# Fitting a nanobody to a TfoX domain protein

A protein surface that mixes greasy and charged side chains asks two things of a binder. It has to shield the nonpolar patches from water, and it has to do so without burying polar groups that have no partner. The site considered here, on a TfoX N-terminal domain-containing protein from Opitutaceae, poses that problem with methionines and aromatic rings set among glutamates, lysines and arginines.

Target sequence: MKTPKPTNRHLWLLDPLADEPTLIVRSMFVGQAVYLDGRMVLYLADRAEPWRGVCVPMERDQHPALIAELPALAPHPELPKWLYLPESADTFERDAEWLVSRIQARDSRIGITPTPKKPKRHNPLEQNAGL

Starting nanobody (VHH) sequence: QVQLQESGGGLVQPGGSLRLSCAASGDISNALGVGWYRQAPGHQRELVAVKMLKDYIYYTESVKGRFTISRDNARKMVYLQMNSLKPEDTAVYYCNAGFFSGSGGYYDFDDYWGQGTQVTVSS

The predicted pose of the binder on its target:
Amino acid sequence: MKTPKPTNRHLWLLDPLADEPTLIVRSMFVGQAVYLDGRMVLYLADRAEPWRGVCVPMERDQHPALIAELPALAPHPELPKWLYLPESADTFERDAEWLVSRIQARDSRIGITPTPKKPKRHNPLEQNAGL
Amino acid sequence: QVQLQESGGGLVQPGGSLRLSCAASGDISNALGVGWYRQAPGHQRELVAVKMLKDYIYYTESVKGRFTISRDNARKMVYLQMNSLKPEDTAVYYCNAGFFSGSGGYYDFDDYWGQGTQVTVSS
């Protein structure tokens, strides 16, 4: 008995980045993390509020500047270090496309650079990108 | 570094119950999510249940109403109560915890997996 896997409903946002050679997309719990140039720039969640929309990893001191440009953004209710654009926002598609245009332009306000990972064992069945 | 160890798997008849436990070797209170995946032979690993940071809990459709995830941060435990078990629930169940930001304030995702515990539901 097989149910179709849900497609992340926000993946269309990445179309302008499709030719970027450093684009990496990873599945993480209820969404997909998006990396560009080694920076985590988006988390696309498609379940239910407050994990249904676009999450923007960034430094807290950059929150006011980005919110001033997109008033629909607010700190995520469960992870307030991230800004969140809920799918339910009236301007969701326009604002999400604007965010992606800033990411494509390498706007330094968006994204966080991960620390170098320490070696760890990986389960050979570990899920990566595509889900 | 966090190590995760599952327990509570076994053989059970259809309609039975099991409680899976996952002991963490370190603090999991700041995990983005703690949860359970499962993998049946010939299938990809699938997310079964996850408890996100504060209040959000997700269950895959086939287990809603039958499985309940919970966590005890003080004891560093994650649980999966599995009721009304069916043969299609047969799988290896893996505990998983994922974290943002290391102690230096950076935002990166690290995840940790247990070795798995077998759950077999057969008449």

Every structure and outcome below is a prediction, and none rests on a binding measurement. Residues are numbered sequentially along each chain, without an antibody numbering scheme.

In the starting model, the binder's CDR1 and CDR2 loops and nearby framework gather around the target's Phe29 and Trp51, with CDR2 also reaching Glu78. CDR3 covers the target's Met28, Met40 and Trp82. Each trial mutates the best design so far and is compared with it.

## 1. Positions 33, 53, 56 and 58

What happens with Gly33 to Leu in CDR1, together with Leu53 to Arg, Tyr56 to Gln and Tyr58 to Lys in CDR2?

Result: The variant is predicted to bind far worse, and the starting design stays.

Originally, Gly33 grazes the target's Phe29, Leu53 lies against its Glu78 and Leu79, Tyr56 against Ala48 and Trp51, and Tyr58 against Val30 and Arg47. The variant has no reliable pose, so its contacts are unknown. Replacing so much nonpolar surface with flexible polar chains may be costly, but no single mutation can be blamed.

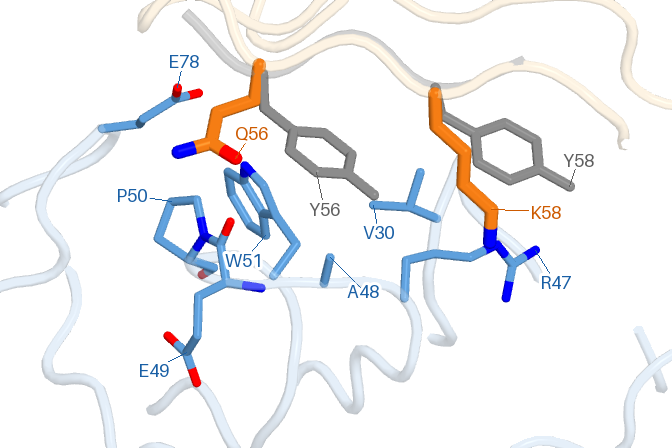
Tyr56 to Gln and Tyr58 to Lys, laid onto the earlier pose near the target's Arg47, Trp51 and Glu78, with old side chains gray, new ones orange and target residues blue. The close-ups each come from a single predicted structure, whose polar contacts are dashed; the text follows the consensus of the predictions, so the two can differ.

## 2. Positions 32, 52, 53 and 96

How does the design respond to Leu32 to Phe in CDR1, Met52 to Val and Leu53 to Asn in CDR2, and Asn96 to Tyr in CDR3?

Result: This set is inferior by the score and is dropped.

The binder's Leu32, Met52 and Asn96 all touch the target's Phe29 beforehand, while Leu53 meets Glu78 and Leu79. Reshaping several sides of one pocket may spoil its fit, though the new pose is too uncertain to tell.

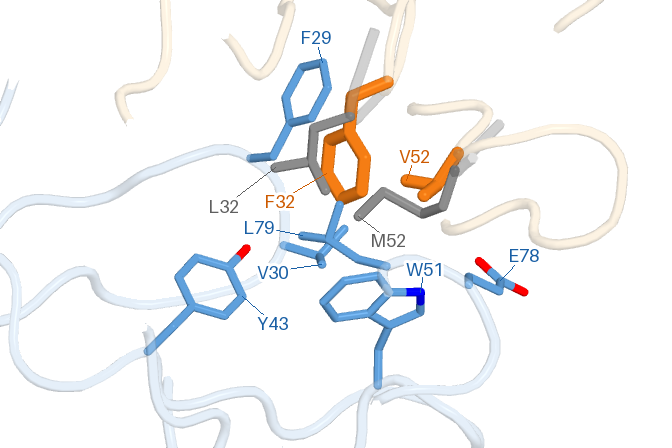
Met52 to Val and Leu32 to Phe, with the target's Phe29, Val30, Trp51 and Leu79.

## 3. Position 107

What does Tyr107 to Phe do in CDR3?

Result: It is predicted to improve binding and is carried forward.

The tyrosine rests on the target's Ile112. The phenylalanine instead lies against Pro57, Met58 and Glu59, and its backbone forms a hydrogen bond with that of the target's Met40. Without a hydroxyl to satisfy, the ring may be freer to settle where the loop can also pair backbones.

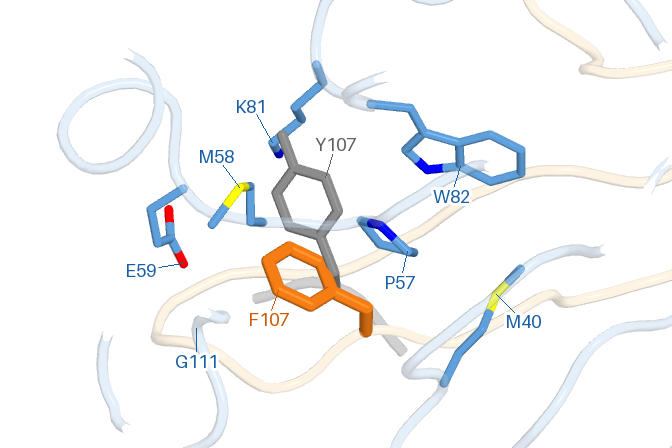
Tyr107 to Phe, with the target's Met40, Pro57, Met58 and Glu59.

## 4. Position 56

How does Tyr56 to Phe fare in CDR2?

Result: The mutant is predicted to bind better and becomes the best design so far.

The hydrogen bond from Tyr56 to the backbone of the target's Ala48 disappears. In a shifted pose, Phe56 keeps its contacts with Ala48 and Trp51, adds Glu49 and Pro50, and retains a backbone hydrogen bond to Glu78. A broader fit against this target loop appears to be worth more than the hydroxyl's bond.

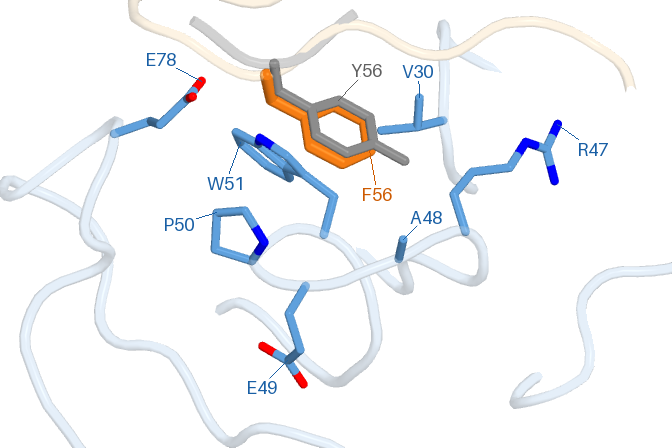
Tyr56 to Phe, with the target's Ala48, Glu49, Pro50, Trp51 and Glu78.

## 5. Position 109

What follows from Phe109 to Tyr in CDR3?

Result: The mutation is predicted to impair binding and is set aside.

Phe109 touches the target's Met28 and Met40, whereas Tyr109 touches Met28 and Phe29. The pose moves, and the binder's Phe107 returns to the target's Ile112, losing Arg39, Pro57 and its backbone bond to Met40. The cost may lie in that disturbance of a neighbor.

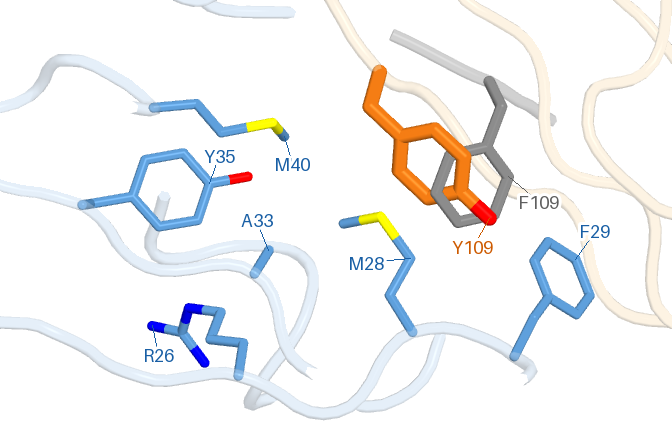
Phe109 to Tyr, with the target's Met28, Phe29 and Met40.

## 6. Position 101

What is the effect of Ser101 to Tyr in CDR3?

Result: By the score, this variant is inferior, so the serine stays.

Neither side chain holds a steady contact with the target. The pose shifts, however, and the binder's Phe107 again gives up Arg39, Met40 and Pro57 on the target. New contacts from CDR3 to the target's Lys81, Ile112 and Thr115 apparently fail to compensate.

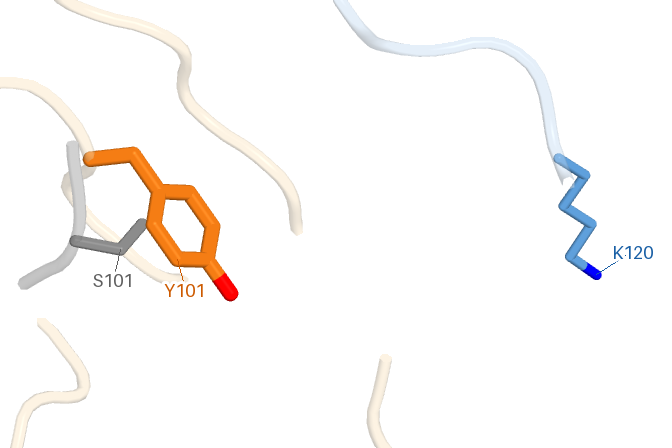
Ser101 to Tyr, with the target's Lys120.

## 7. Positions 32, 108, 109 and 111

What comes of combining Leu32 to Phe in CDR1 with Asp108 to Glu, Phe109 to Tyr and Asp111 to Glu in CDR3?

Result: The combination is superior by the score, and all four mutations are carried forward.

Leu32 touches the target's Phe29 and Trp51. In the new pose, Phe32 reaches those plus Tyr43, Leu79 and Trp82, as a larger ring filling a hydrophobic hollow might. Meanwhile Asp108 and Asp111 had formed salt bridges with the target's Arg26, and Asp108 also with Lys120. Glu108 only brushes Lys117, and Glu111 has no steady partner. Tyr109 keeps Met28 but loses Met40.

Phe32 is a tempting explanation, but it is not isolated here and also appeared in the unsuccessful set of trial 2. The gain belongs to the group, and it comes despite lost salt bridges and the loss of Phe107's bond to Met40.

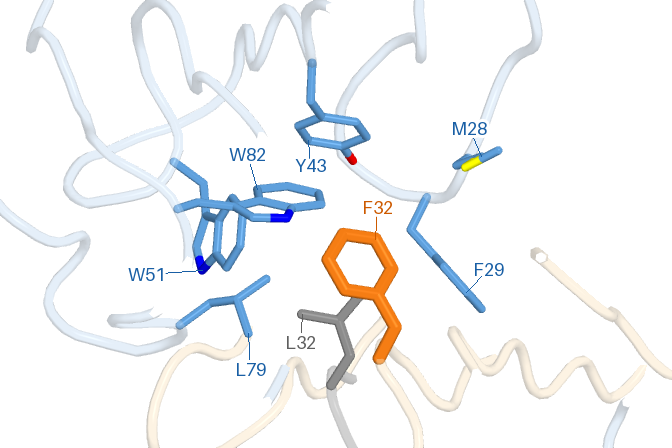
Leu32 to Phe, with the target's Phe29, Tyr43, Trp51, Leu79 and Trp82.

## 8. Position 100

Where does Phe100 to Ala in CDR3 leave the design?

Result: Predicted binding is far worse, and Phe100 is retained.

The ring spans the target's Met28, Met40 and Trp82, while alanine scarcely reaches Met28. The binder's framework residues Tyr37 and Leu47 also lose the target's Phe29. A methyl group probably leaves too much of this nonpolar patch uncovered.

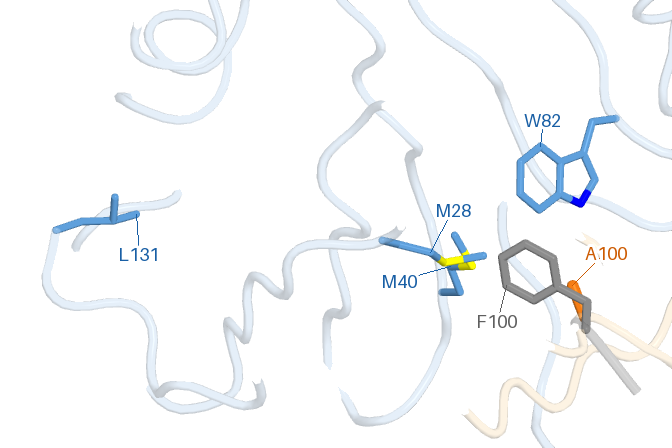
Phe100 to Ala, with the target's Met28, Met40 and Trp82.

## 9. Positions 56, 100, 104 and 109

What about Phe56 to Tyr in CDR2, with Phe100 to Ile, Gly104 to Asp and Tyr109 to Phe in CDR3?

Result: Together they are predicted to impair binding, and none is kept.

Tyr56 recovers its hydrogen bond to the target's Ala48 but loses Glu49 and Pro50. Ile100 holds Trp82 and misses both methionines. Asp104 finds no steady partner where glycine skimmed Glu59 and Lys81, and Phe109 adds Phe29 to its Met28 contact. The losses at positions 56 and 100 agree with trials 4 and 8, although their shares cannot be separated.

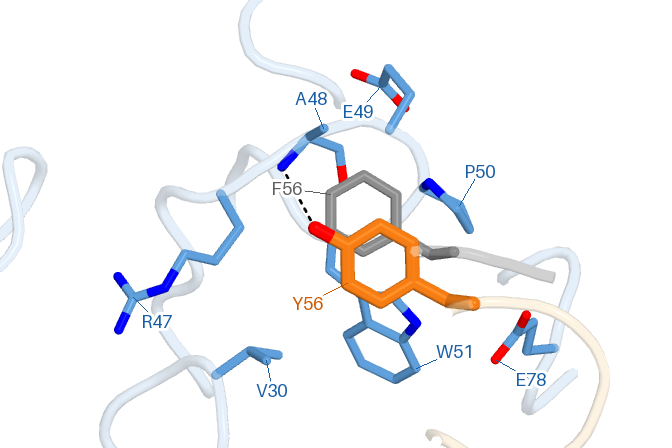
Phe56 to Tyr, with the target's Ala48, Glu49, Pro50 and Trp51.

## 10. Position 101

How does the design take Ser101 to Lys in CDR3?

Result: Predicted binding is about the same, and the mutation is not adopted.

Like serine, lysine makes no lasting contact with the target. Its charge presumably stays in water, where it adds little.

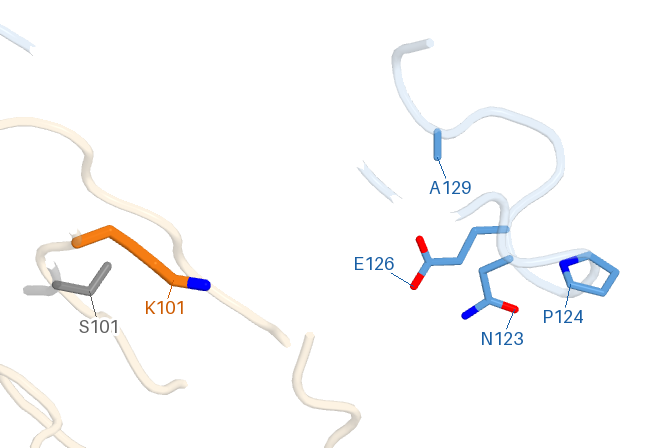
Ser101 to Lys, with the target's Asn123, Pro124 and Glu126.

## 11. Position 112

What does Tyr112 to Arg do at the end of the binder's CDR3?

Result: The two designs are about level by the score, so tyrosine remains.

Neither residue engages the target steadily, which probably explains the tolerance. Elsewhere, the binder's Phe56 gains the target's Val30 while the binder's Leu47 loses Phe29.

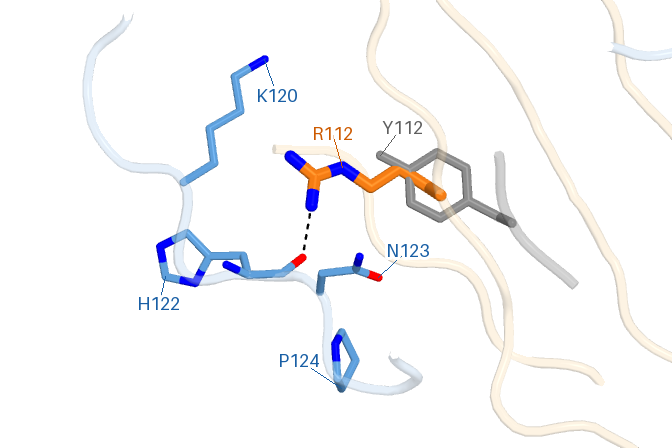
Tyr112 to Arg, with the target's Lys120, His122 and Pro124.

## 12. Positions 32, 52, 54 and 100

What happens with Phe32 to Leu in CDR1, Met52 to Phe and Lys54 to Gly in CDR2, and Phe100 to Leu in CDR3?

Result: The variant is far inferior by the score and is discarded.

The pose changes. Leu32 trades the whole hollow around the target's Trp51 for Met28, and Phe52 keeps Phe29 but loses Val30 and Trp51. Gly54 lacks the lysine's contact with Glu78, and Leu100 leaves the target's Met28, Met40 and Trp82 for Tyr35. Weakening several anchors at once is the likely cause.

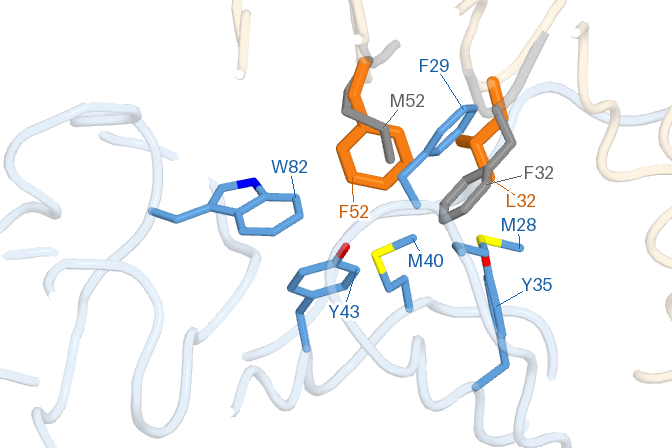
Phe32 to Leu and Met52 to Phe, with the old binder laid onto the new pose beside the target's Met28, Phe29, Tyr43 and Trp82.

## 13. Position 101

How does Ser101 to Tyr in CDR3 behave now that the mutations of trial 7 are present?

Result: It leaves predicted binding essentially unchanged and is not kept.

Position 101 still has no steady target contact, though the pose shifts and the binder's Leu53 loses the target's Glu78. The Phe107 bond to Met40, which this mutation disrupted in trial 6, is already gone. That may be why the same change now costs so little.

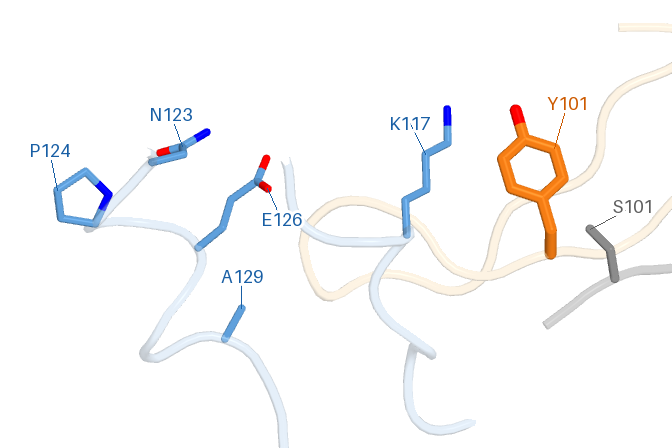
Ser101 to Tyr, with the target's Lys117, Asn123 and Glu126.

## 14. Position 52

What is the effect of Met52 to Ser in CDR2?

Result: The mutant is predicted to bind better and takes over as the best design so far.

Methionine touches the target's Phe29, Val30 and Trp51. Serine keeps only Phe29 but adds a hydrogen bond to Glu78. As the pose adjusts, the binder's Val50 reaches Val30, Phe56 reaches Phe29 and Tyr58 reaches Ala48, while Phe32 loses Tyr43 and Trp82. A small hydroxyl-bearing side chain seems to serve the target's carboxylate and make room for its own neighbors. The valine and phenylalanine tried here, both within larger sets, could not offer that side-chain bond.

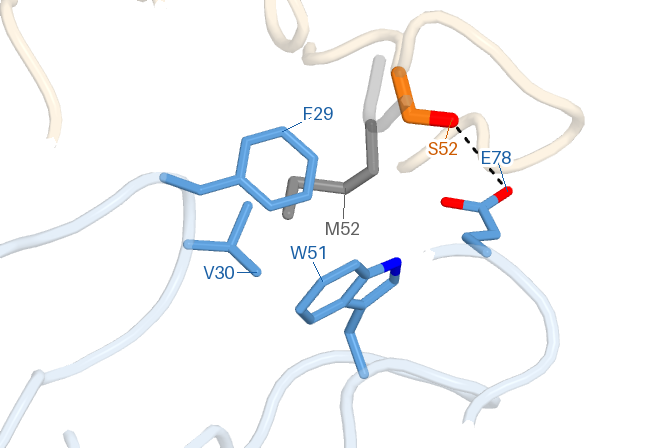
Met52 to Ser, with the target's Phe29, Val30, Trp51 and Glu78.

## 15. Position 104

What follows from Gly104 to Phe in CDR3?

Result: The score shows no real difference, and glycine stays.

Both residues make a backbone hydrogen bond to the target's Lys81. The ring adds contacts with Glu59 and Ile112, while the binder's Ser103 loses the target's Thr115. These changes may simply offset one another.

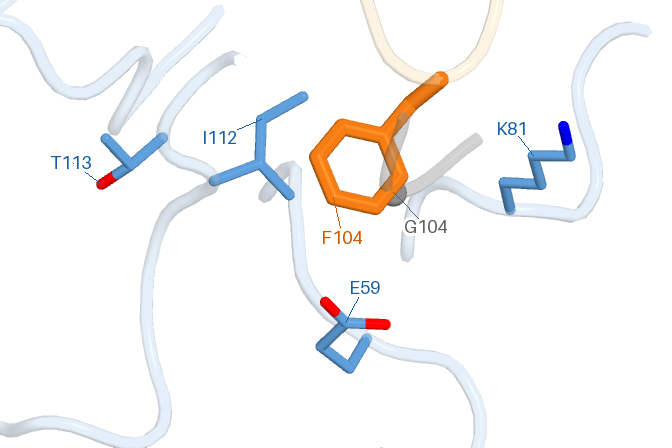
Gly104 to Phe, with the target's Glu59, Lys81 and Ile112.

## 16. Position 33

How does Gly33 to Ala fare in CDR1?

Result: It is predicted to impair binding and is not carried forward.

Alanine presses against the target's Phe29, which glycine only grazes. The pose shifts, and the binder's Phe32 loses Leu79, Ser103 loses Thr115 and Gly104 loses its bond to Lys81, despite some new contacts elsewhere. Even a methyl group may crowd this spot, which would also fit the leucine of trial 1.

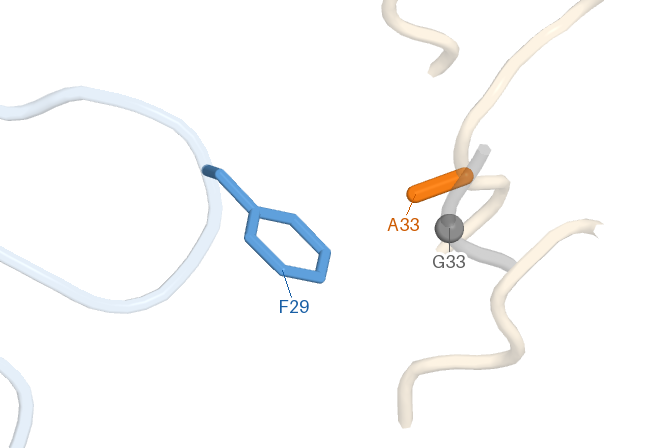
Gly33 to Ala, with the target's Phe29.

## What this target asks of a binder

The best design overall comes from trial 14. It carries Leu32 to Phe, Met52 to Ser, Tyr56 to Phe, Tyr107 to Phe, Asp108 to Glu, Phe109 to Tyr and Asp111 to Glu. It is predicted to bind far better than the start, with a confidently modelled interface.

Final sequence: QVQLQESGGGLVQPGGSLRLSCAASGDISNAFGVGWYRQAPGHQRELVAVKSLKDFIYYTESVKGRFTISRDNARKMVYLQMNSLKPEDTAVYYCNAGFFSGSGGYFEYDEYWGQGTQVTVSS

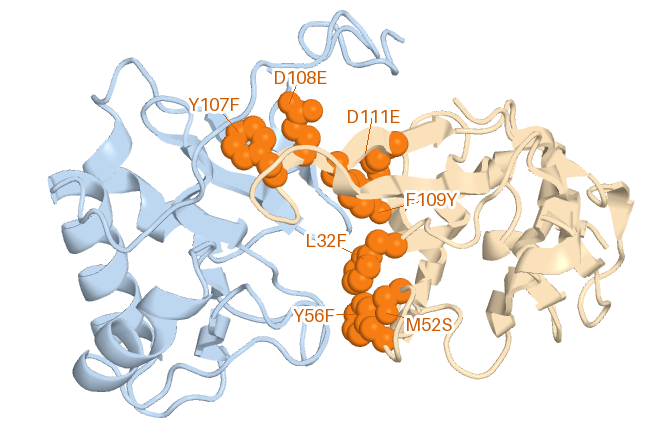
The final complex, with the target pale blue, the binder pale orange and the side chains that differ from the start shown as orange spheres.

The predictions favor aromatic cover for the target's nonpolar patches. The binder's Phe56 lies along the target's Ala48 to Trp51 and touches Phe29. Phe100 covers Met28 and Leu79, and Phe107 ends up against Tyr35, Arg39, Met40, Ile112 and Pro114. Phenylalanine is preferred to tyrosine at 56 and 107, and every variant that replaces it at 100 fares worse. Phe32, against the target's Phe29, Trp51 and Leu79, and Tyr109, against Met28 and Phe29, are supported only as part of a group.

Between the rings, the predictions favor small residues: glycine at binder position 33, and serine at 52, which joins the backbone of Asp55 and Phe56 in hydrogen bonding to the target's Glu78. The salt bridges from positions 108 and 111 appear dispensable, and nothing tried at 101, 104 or 112 brings a gain. The changes to avoid are shrinking Phe100, adding bulk at 33, and stripping several hydrophobic contacts from CDR1 and CDR2 at once.